Mutating a nanobody against bacterial mannose-6-phosphate isomerase

The starting design was a nanobody modelled with all three of its binding loops, the CDRs, against an acid-rich patch of loops and strands on a bacterial mannose-6-phosphate isomerase.

Starting nanobody: EVQLVESGGGLVQAGGSLRLSCVASGIPLSRYLVAWYRQPPGNERDWVATIYRDLTIYADSVKGRFTVSRDNAKNTLYLQMNSLEPEDTATYYCWDRRRRIWGQGTLVTVSS

Target: MSDDYTTGKDRGKQPFVVNIEDASVENSHYRRTLWTGEHLQLTVMSIDVGDDVGLEVHPDNDQFLRVEQGAGRTEMGPAEDDLNFVREVKDDDVIMVPAGTWHNVVNTGDTPLKLYALYGPPDHEPGTVHPAHKDAEKDPNED

In silico complex, binder last:
């Protein structure tokens, strides 16, 4: 029995069990946190067709992303204009982003790209919900 | 300071072609995701095509008929629309992902 993941409430700092495929595929928001602890943060993301996660860099976090549904292309590199690592990604692929690495994931498929991510350490405020990508860019707690 | 200005819309017969332009000022188009959307009369805005660096992606409804391209020297995004159908009638917008800016739109009317 999975714990409730549909309310937009971050379940961090308590034991928590969820089917991550269900949580990722059923999520329609660009991003929301599910569980934020002291050292790890679990989020789910849905990237619209023709959109991307967004080119960014996290100087102090490693990031794990896993594709639960759809197809994309990941790009990484040492600078905003030097993304020299390029790979296609599909269901069950993992994308590992070292701290300080510029990165993006573009939805190249014909359905929403469903992902979950772990940040080490946490990157977003617990309980953050960004219904669309534009909401992430307006959030004063985001870079 | 960042502006997107679409042009090239008009009235065209079914089966015809049009080329839309989107001129950007204030940022280079080559670095960030830029897309075409369209809004049919009385309907929501639908995604049409995306260009991001060397990647081009199209909605199924326009594949094989529309081509997106970019001229970095002119900082201009293009949408070549061939084999136009009445269902392509819409106001076409370009969209800059980084700044979340839409242009004013350019109306395309396809008559039978």
């Amino acid at each position: 029995m999975s714990d409730d993941y549909t309310t937009g409430k971050d379940r961090g700092k308590q034991p928590f069990v969820v089917n991550i495929e269900d949580a990722s595929v059923e999520n329609s928001h660009y991003r929301r946190t599910l569980w934020t602890g002291e050292h790890l943060q679990l989020t789910v993301m849905s990237i619209d067709v023709g959109d991307d996660v967004g080119l960014e860099v996290h100087p102090d976090n490693d990031q794990f992303l896993r594709v639960e549904q759809g197809a994309g292309r990941t790009e990484m590199g040492p600078a905003e204009d030097d993304l020299n690592f390029v790979r296609e990604v599909k269901d069950d692929d993992v994308i590992m982003v070292p701290a300080g690495t510029w990165h993006n994931v573009v939805n190249t498929g014909d359905t929403p790209l469903k992902l979950y991510a772990l940040y080490g350490p946490p990157d977003h405020e617990p309980g953050t919900v960004h219904p669309a990508h534009k909401d992430a860019e307006k959030d004063p707690n985001e870079d | 300071e960042v502006q997107l200005v679409e042009s090239g819309g008009g009235l065209v017969q079914a089966g015809g072609s049009l080329r839309l332009s989107c001129v950007a000022s204030g940022i280079p188009l080559s670095r960030y995701l830029v897309a075409w959307y369209r809004q049919p009369p009385g309907n929501e805005r639908d995604w049409v095509a995306t260009i991001y660096r060397d990647l081009t992606i199209y909605a199924d409804s326009v594949k094989g008929r529309f081509t997106v391209s970019r001229d970095n020297a002119k900082n201009t995004l293009y949408l070549q629309m061939n084999s136009l159908e009445p269902e392509d009638t819409a106001t076409y917008y370009c969209w800059d992902r980084r700044r979340r800016i839409w242009g004013q739109g350019t109306l395309v009317t396809v008559s039978s």

With each chain numbered sequentially, the nanobody's CDR1 met target Glu80, Asp51 and Asp52. CDR2 lay across the strands bearing target Arg73, Glu75, Asn104 and Val106, while CDR3 extended arginines toward several acidic side chains. All structures and binding effects described here came from computation, not measurement. Each design was compared with the best one up to that point, the parent sequence.

The first design changed tyrosine 52 to threonine in CDR2. The tyrosine had hydrogen-bonded to target Glu75 and Asn104 and rested against Glu75 and Val106. This design underperformed badly in silico and was dropped. It could not be placed reliably on the target, but threonine was probably too short to stand in for the ring.

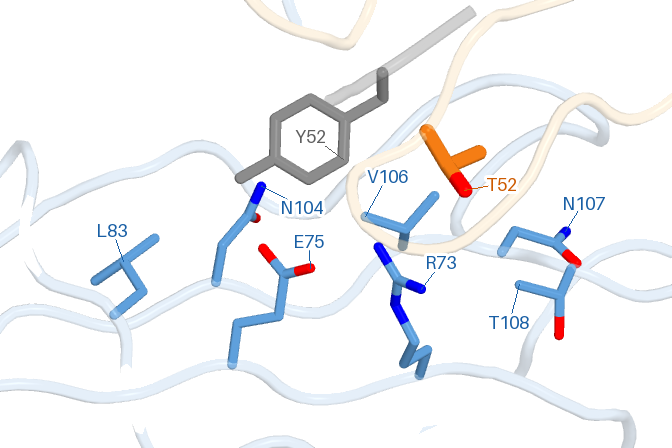
Tyrosine 52 (gray) to threonine (orange), laid onto the earlier pose, with target residues in blue, including Glu75, Asn104 and Val106. Dashes in these pictures mark polar contacts in a single prediction; the text counts only contacts that most of the models share.

Also in CDR2, leucine 55 to proline replaced a side chain nestled among target Arg73, Val106 and Thr108. The mutation was expected to hurt greatly and was discarded. No dependable pose emerged. Proline may have both removed the packing and strained the loop.

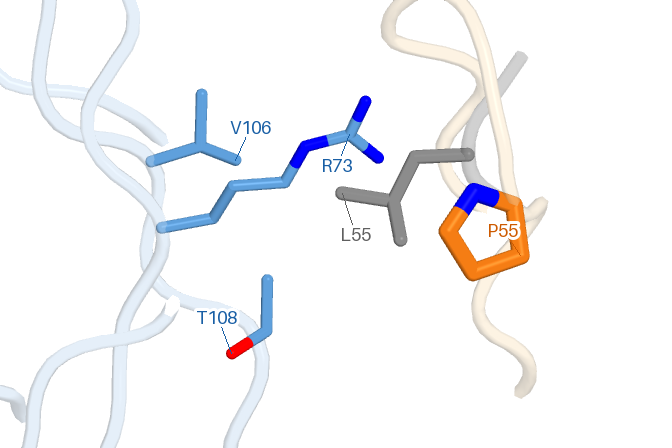
Leucine 55 to proline, beside target Arg73, Val106 and Thr108.

In CDR3, the next design changed arginine 98 to threonine, where the arginine had formed a salt bridge with target Glu80. Predicted performance was about the same, and the parent sequence stayed. Threonine made no lasting contact, while binder Arg97 gained packing against target Asp52. The salt bridge therefore seemed dispensable.

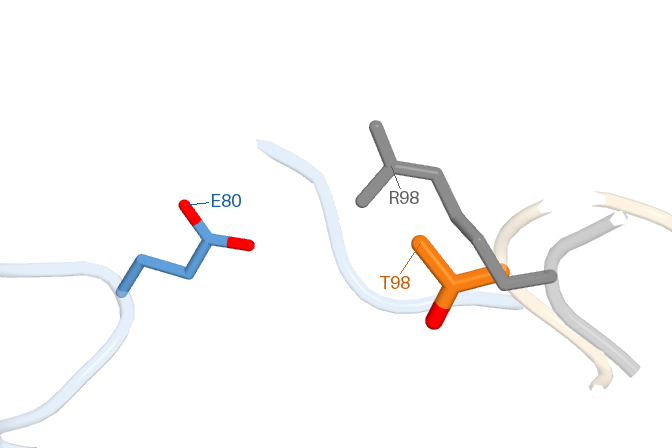
Arginine 98 to threonine, with target Glu80.

One position along, arginine 99 to asparagine altered a residue with no persistent target contact. This design outperformed the parent sequence in silico and took its place. Asparagine did not engage the target either, so the contacts did not explain the gain.

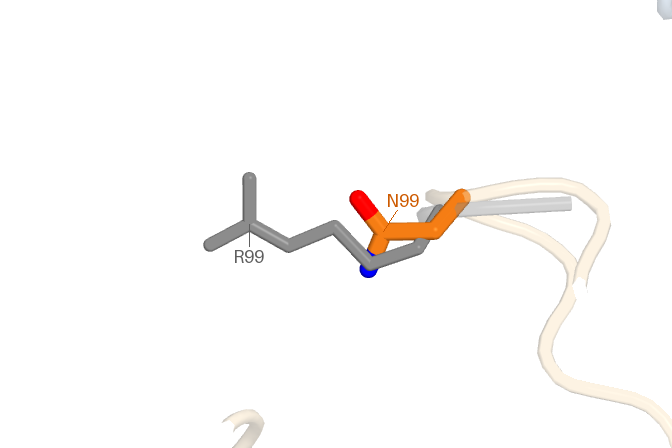
Arginine 99 to asparagine, with no target residue near enough to draw.

Back in CDR2, leucine 55 to glycine revisited the residue lying against target Arg73, Val106 and Thr108. The design underperformed by a wide margin in silico, so leucine remained. The complex was too uncertain to interpret, though glycine would presumably leave that surface uncovered and loosen the loop.

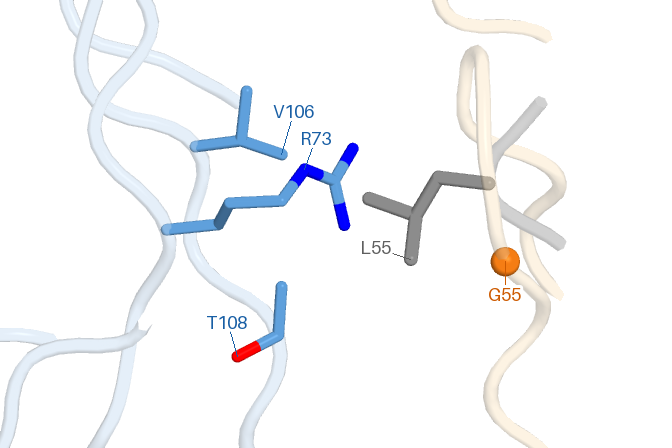
Leucine 55 to glycine, near target Arg73, Val106 and Thr108.

Nearby, isoleucine 57 to phenylalanine enlarged a CDR2 side chain that had touched target Thr108. It was expected to make little difference and was not kept. The ring reached target Gly50, Val106, Asn107 and Thr108, and binder Arg100 gained a hydrogen bond to the backbone of target Glu137. However, binder Arg53 lost its hold on target Leu83, and binder Leu55 left target Val106. Gains and losses may have cancelled.

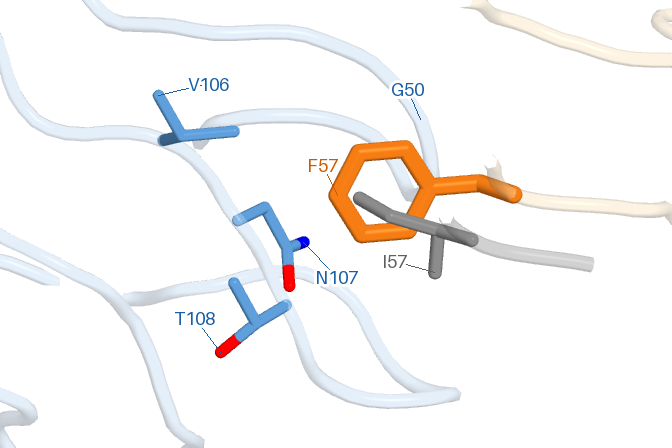
Isoleucine 57 to phenylalanine, with target Gly50, Val106, Asn107 and Thr108.

Another design changed leucine 55 to methionine, again where the binder met target Arg73, Val106 and Thr108. It underperformed in silico and was set aside, with no trustworthy pose to inspect. Methionine cost less than proline or glycine had, suggesting that hydrophobic bulk mattered and that leucine's branched shape fitted better than a flexible chain.

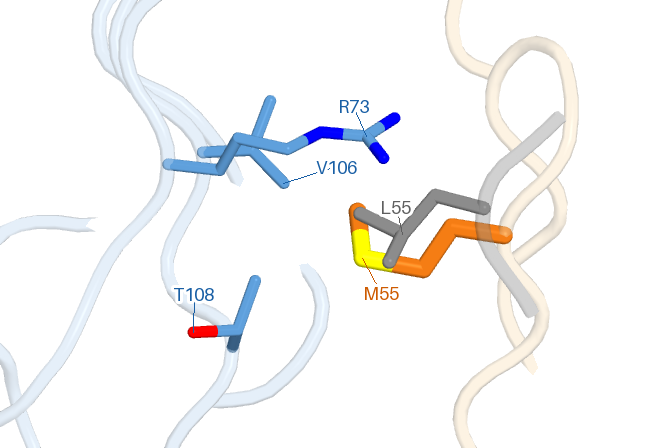
Leucine 55 to methionine, alongside target Arg73, Val106 and Thr108.

Two mutations then came together, tyrosine 32 to asparagine in CDR1 and aspartate 54 to tyrosine in CDR2. The original tyrosine had hydrogen-bonded to target Glu80, and the aspartate had paired with target Arg73 while sitting near the like-charged Glu75. The combination was expected to hurt severely and was rejected. Its placement was unresolved, and the loss of either polar interaction, or both, could have been responsible.

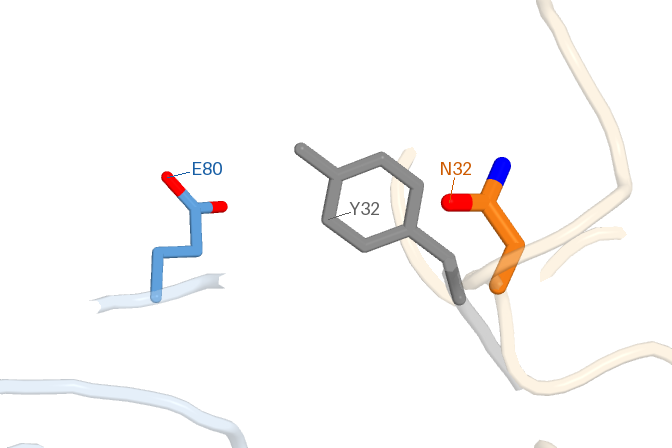
Tyrosine 32 to asparagine, with target Glu80.

The next design combined leucine 33 to glutamine in CDR1 with arginine 97 to phenylalanine in CDR3. The leucine had leaned on target Asp51 and Asp52. The arginine had formed salt bridges with target Asp51, Asp52 and Glu137, and hydrogen bonds with His133 and the Val53 backbone. In silico, the pair underperformed heavily and went no further. No clear binding mode appeared. Phenylalanine could not supply that charged network, although the glutamine may also have contributed.

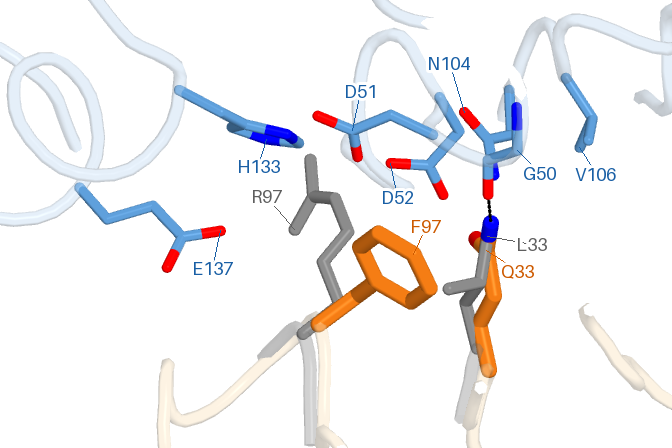
Arginine 97 to phenylalanine and leucine 33 to glutamine, near target Asp51, Asp52, His133 and Glu137.

Arginine 100 to lysine changed a CDR3 residue that, in the current parent sequence, lay against target His133 and Lys134 and hydrogen-bonded to the His133 backbone. The design came out roughly level in silico, and arginine stayed. Lysine rested against target Glu137 instead, and binder Arg53 lost a hydrogen bond to the backbone of target Leu83. Either long, positive side chain appeared acceptable.

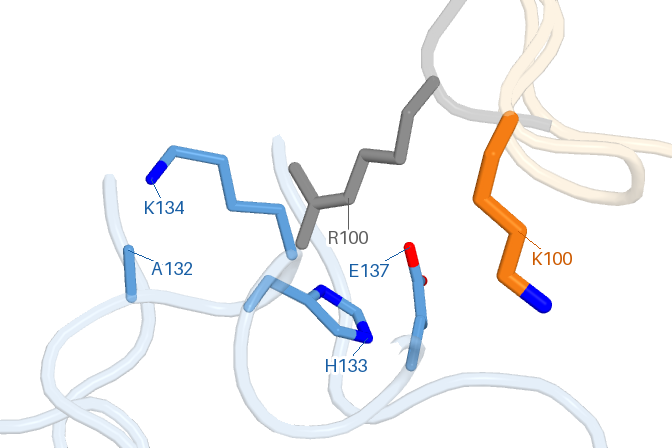
Arginine 100 to lysine, with target Ala132, His133, Lys134 and Glu137.

Threonine 50 to histidine in CDR2 was then paired with arginine 97 to glutamine. The threonine had touched target Gly50 and hydrogen-bonded to its backbone, while the arginine had bridged target Asp51, Asp52 and Glu137. These mutations were expected to hurt a great deal, and neither was retained. The model gave no reliable arrangement. Histidine may have crowded the target backbone and glutamine lacked the charge, but their effects could not be separated.

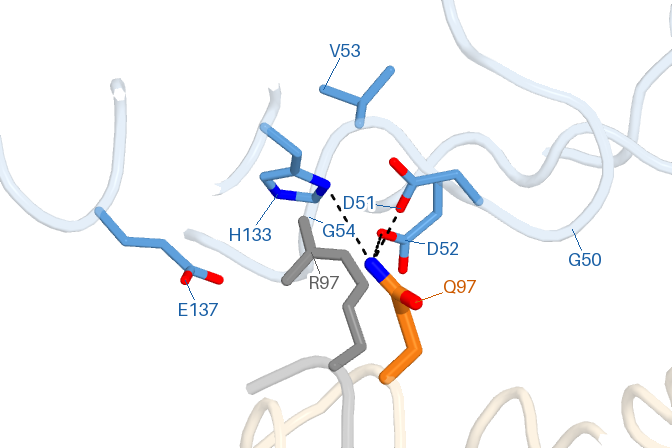
Arginine 97 to glutamine, near target Asp51, Asp52, His133 and Glu137.

Arginine 97 to valine came alone, at that same cluster of target acids. The design underperformed in silico, leaving the parent sequence in place. Although its pose was uncertain, this single mutation showed that the arginine itself mattered to the prediction, probably because its long, charged side chain could engage several acids at once.

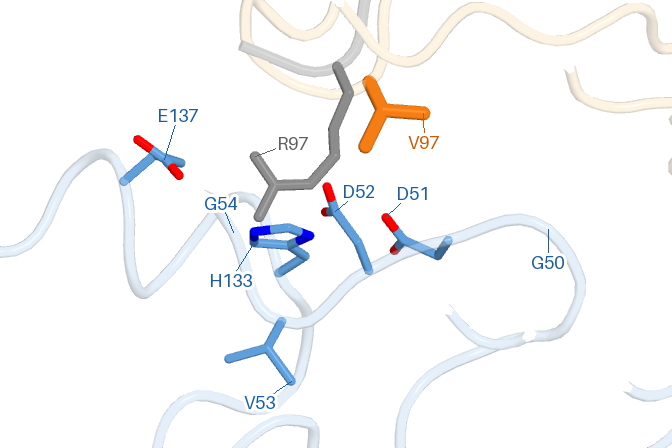
Arginine 97 to valine, near target Asp51, Asp52, His133 and Glu137.

Another design joined leucine 33 to threonine with arginine 98 to phenylalanine. The leucine had covered target Asp51 and Asp52, and the arginine had paired with target Glu80. It underperformed sharply in silico and was abandoned, without a credible pose. Since position 98 had tolerated threonine, losing the leucine was a plausible cause, but the bulky phenylalanine could not be excluded.

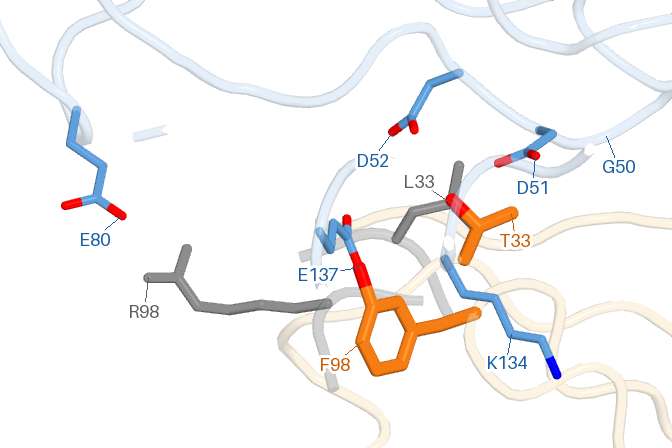
Leucine 33 to threonine and arginine 98 to phenylalanine, with target residues including Asp51, Asp52 and Glu80.

In CDR1, arginine 31 to isoleucine replaced a residue that had begun in a salt bridge with target Glu80 but now simply lay against it. The mutation was expected to help, and it joined Asn99 in the parent sequence. Isoleucine settled against target Asp81. Perhaps a compact side chain suited this loop better than a flexible arginine whose charge was no longer paired.

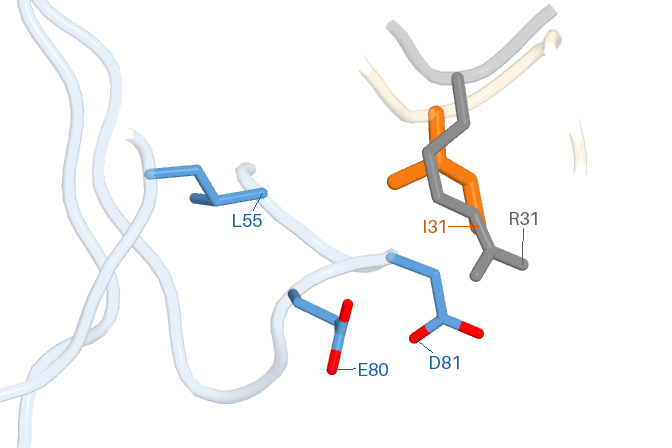
Arginine 31 to isoleucine, with target Leu55, Glu80 and Asp81.

Tyrosine 52 to histidine returned to the CDR2 ring that hydrogen-bonded to target Glu75 and Asn104 and touched Val106. The design about matched the parent sequence in silico, so tyrosine was kept. Histidine preserved the Glu75 hydrogen bond and the Val106 contact, though not the bond to Asn104. Set beside threonine, this suggested that a hydrogen-bonding ring was the important feature.

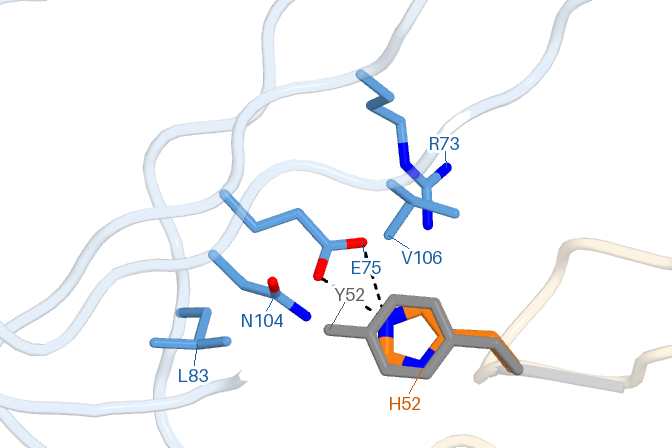
Tyrosine 52 to histidine, with target residues including Glu75, Asn104 and Val106.

Leucine 29 to isoleucine in CDR1 arrived with isoleucine 57 to leucine in CDR2. Binder Leu29 had made no regular target contact, and Ile57 by now sat against target Gly50. The design outperformed the parent sequence in silico, and both mutations were kept. Ile29 stayed off the target, Leu57 met target Thr108, and binder Arg97 lost a hydrogen bond to the backbone of target Asp52. These contacts offered no clear explanation, and neither mutation could be credited alone.

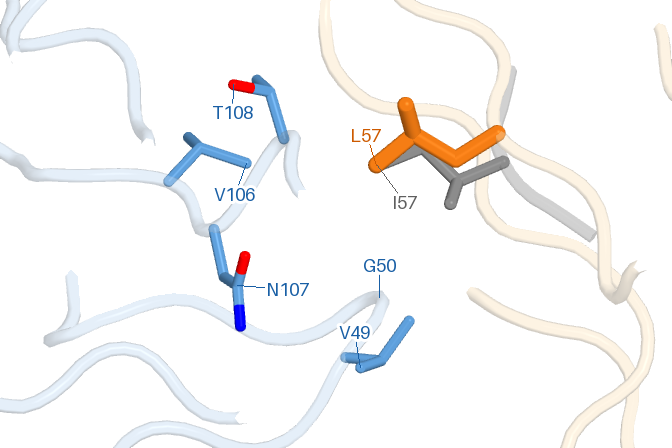
Isoleucine 57 to leucine, with target residues including Gly50, Val106 and Thr108.

That design was the best overall, and it far outperformed the starting nanobody in silico, with a confidently predicted interface. It carried leucine 29 to isoleucine, arginine 31 to isoleucine, isoleucine 57 to leucine and arginine 99 to asparagine.

Final nanobody: EVQLVESGGGLVQAGGSLRLSCVASGIPISIYLVAWYRQPPGNERDWVATIYRDLTLYADSVKGRFTVSRDNAKNTLYLQMNSLEPEDTATYYCWDRRNRIWGQGTLVTVSS

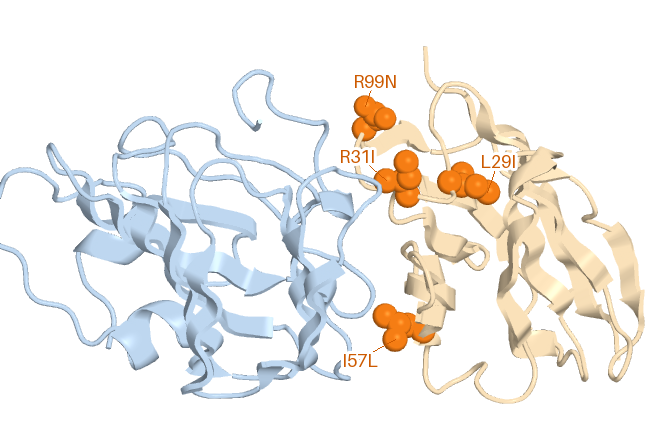
The whole final complex, with the target pale blue, the binder pale orange and the side chains that differ from the start as orange spheres.

Taken together, the predictions favored a binder anchored in two places. One was an arginine at position 97, reaching target Asp51, Asp52 and His133. The other was CDR2, with a hydrogen-bonding ring at 52 over target Glu75 and Val106, and leucine at 55 among target Arg73, Val106 and Thr108. They also favored keeping binder Tyr32, Leu33, Thr50 and Asp54, though that evidence came only from paired mutations.

Around those anchors, the predictions preferred isoleucine at binder position 31, asparagine at 99, and Ile29 together with Leu57, while tolerating threonine at 98 and lysine at 100. Even on this acidic surface, then, several arginines were replaceable. What the predictions argued against was trading Arg97 for an uncharged residue, shrinking the ring at 52 to a short side chain, or giving up leucine's shape at 55.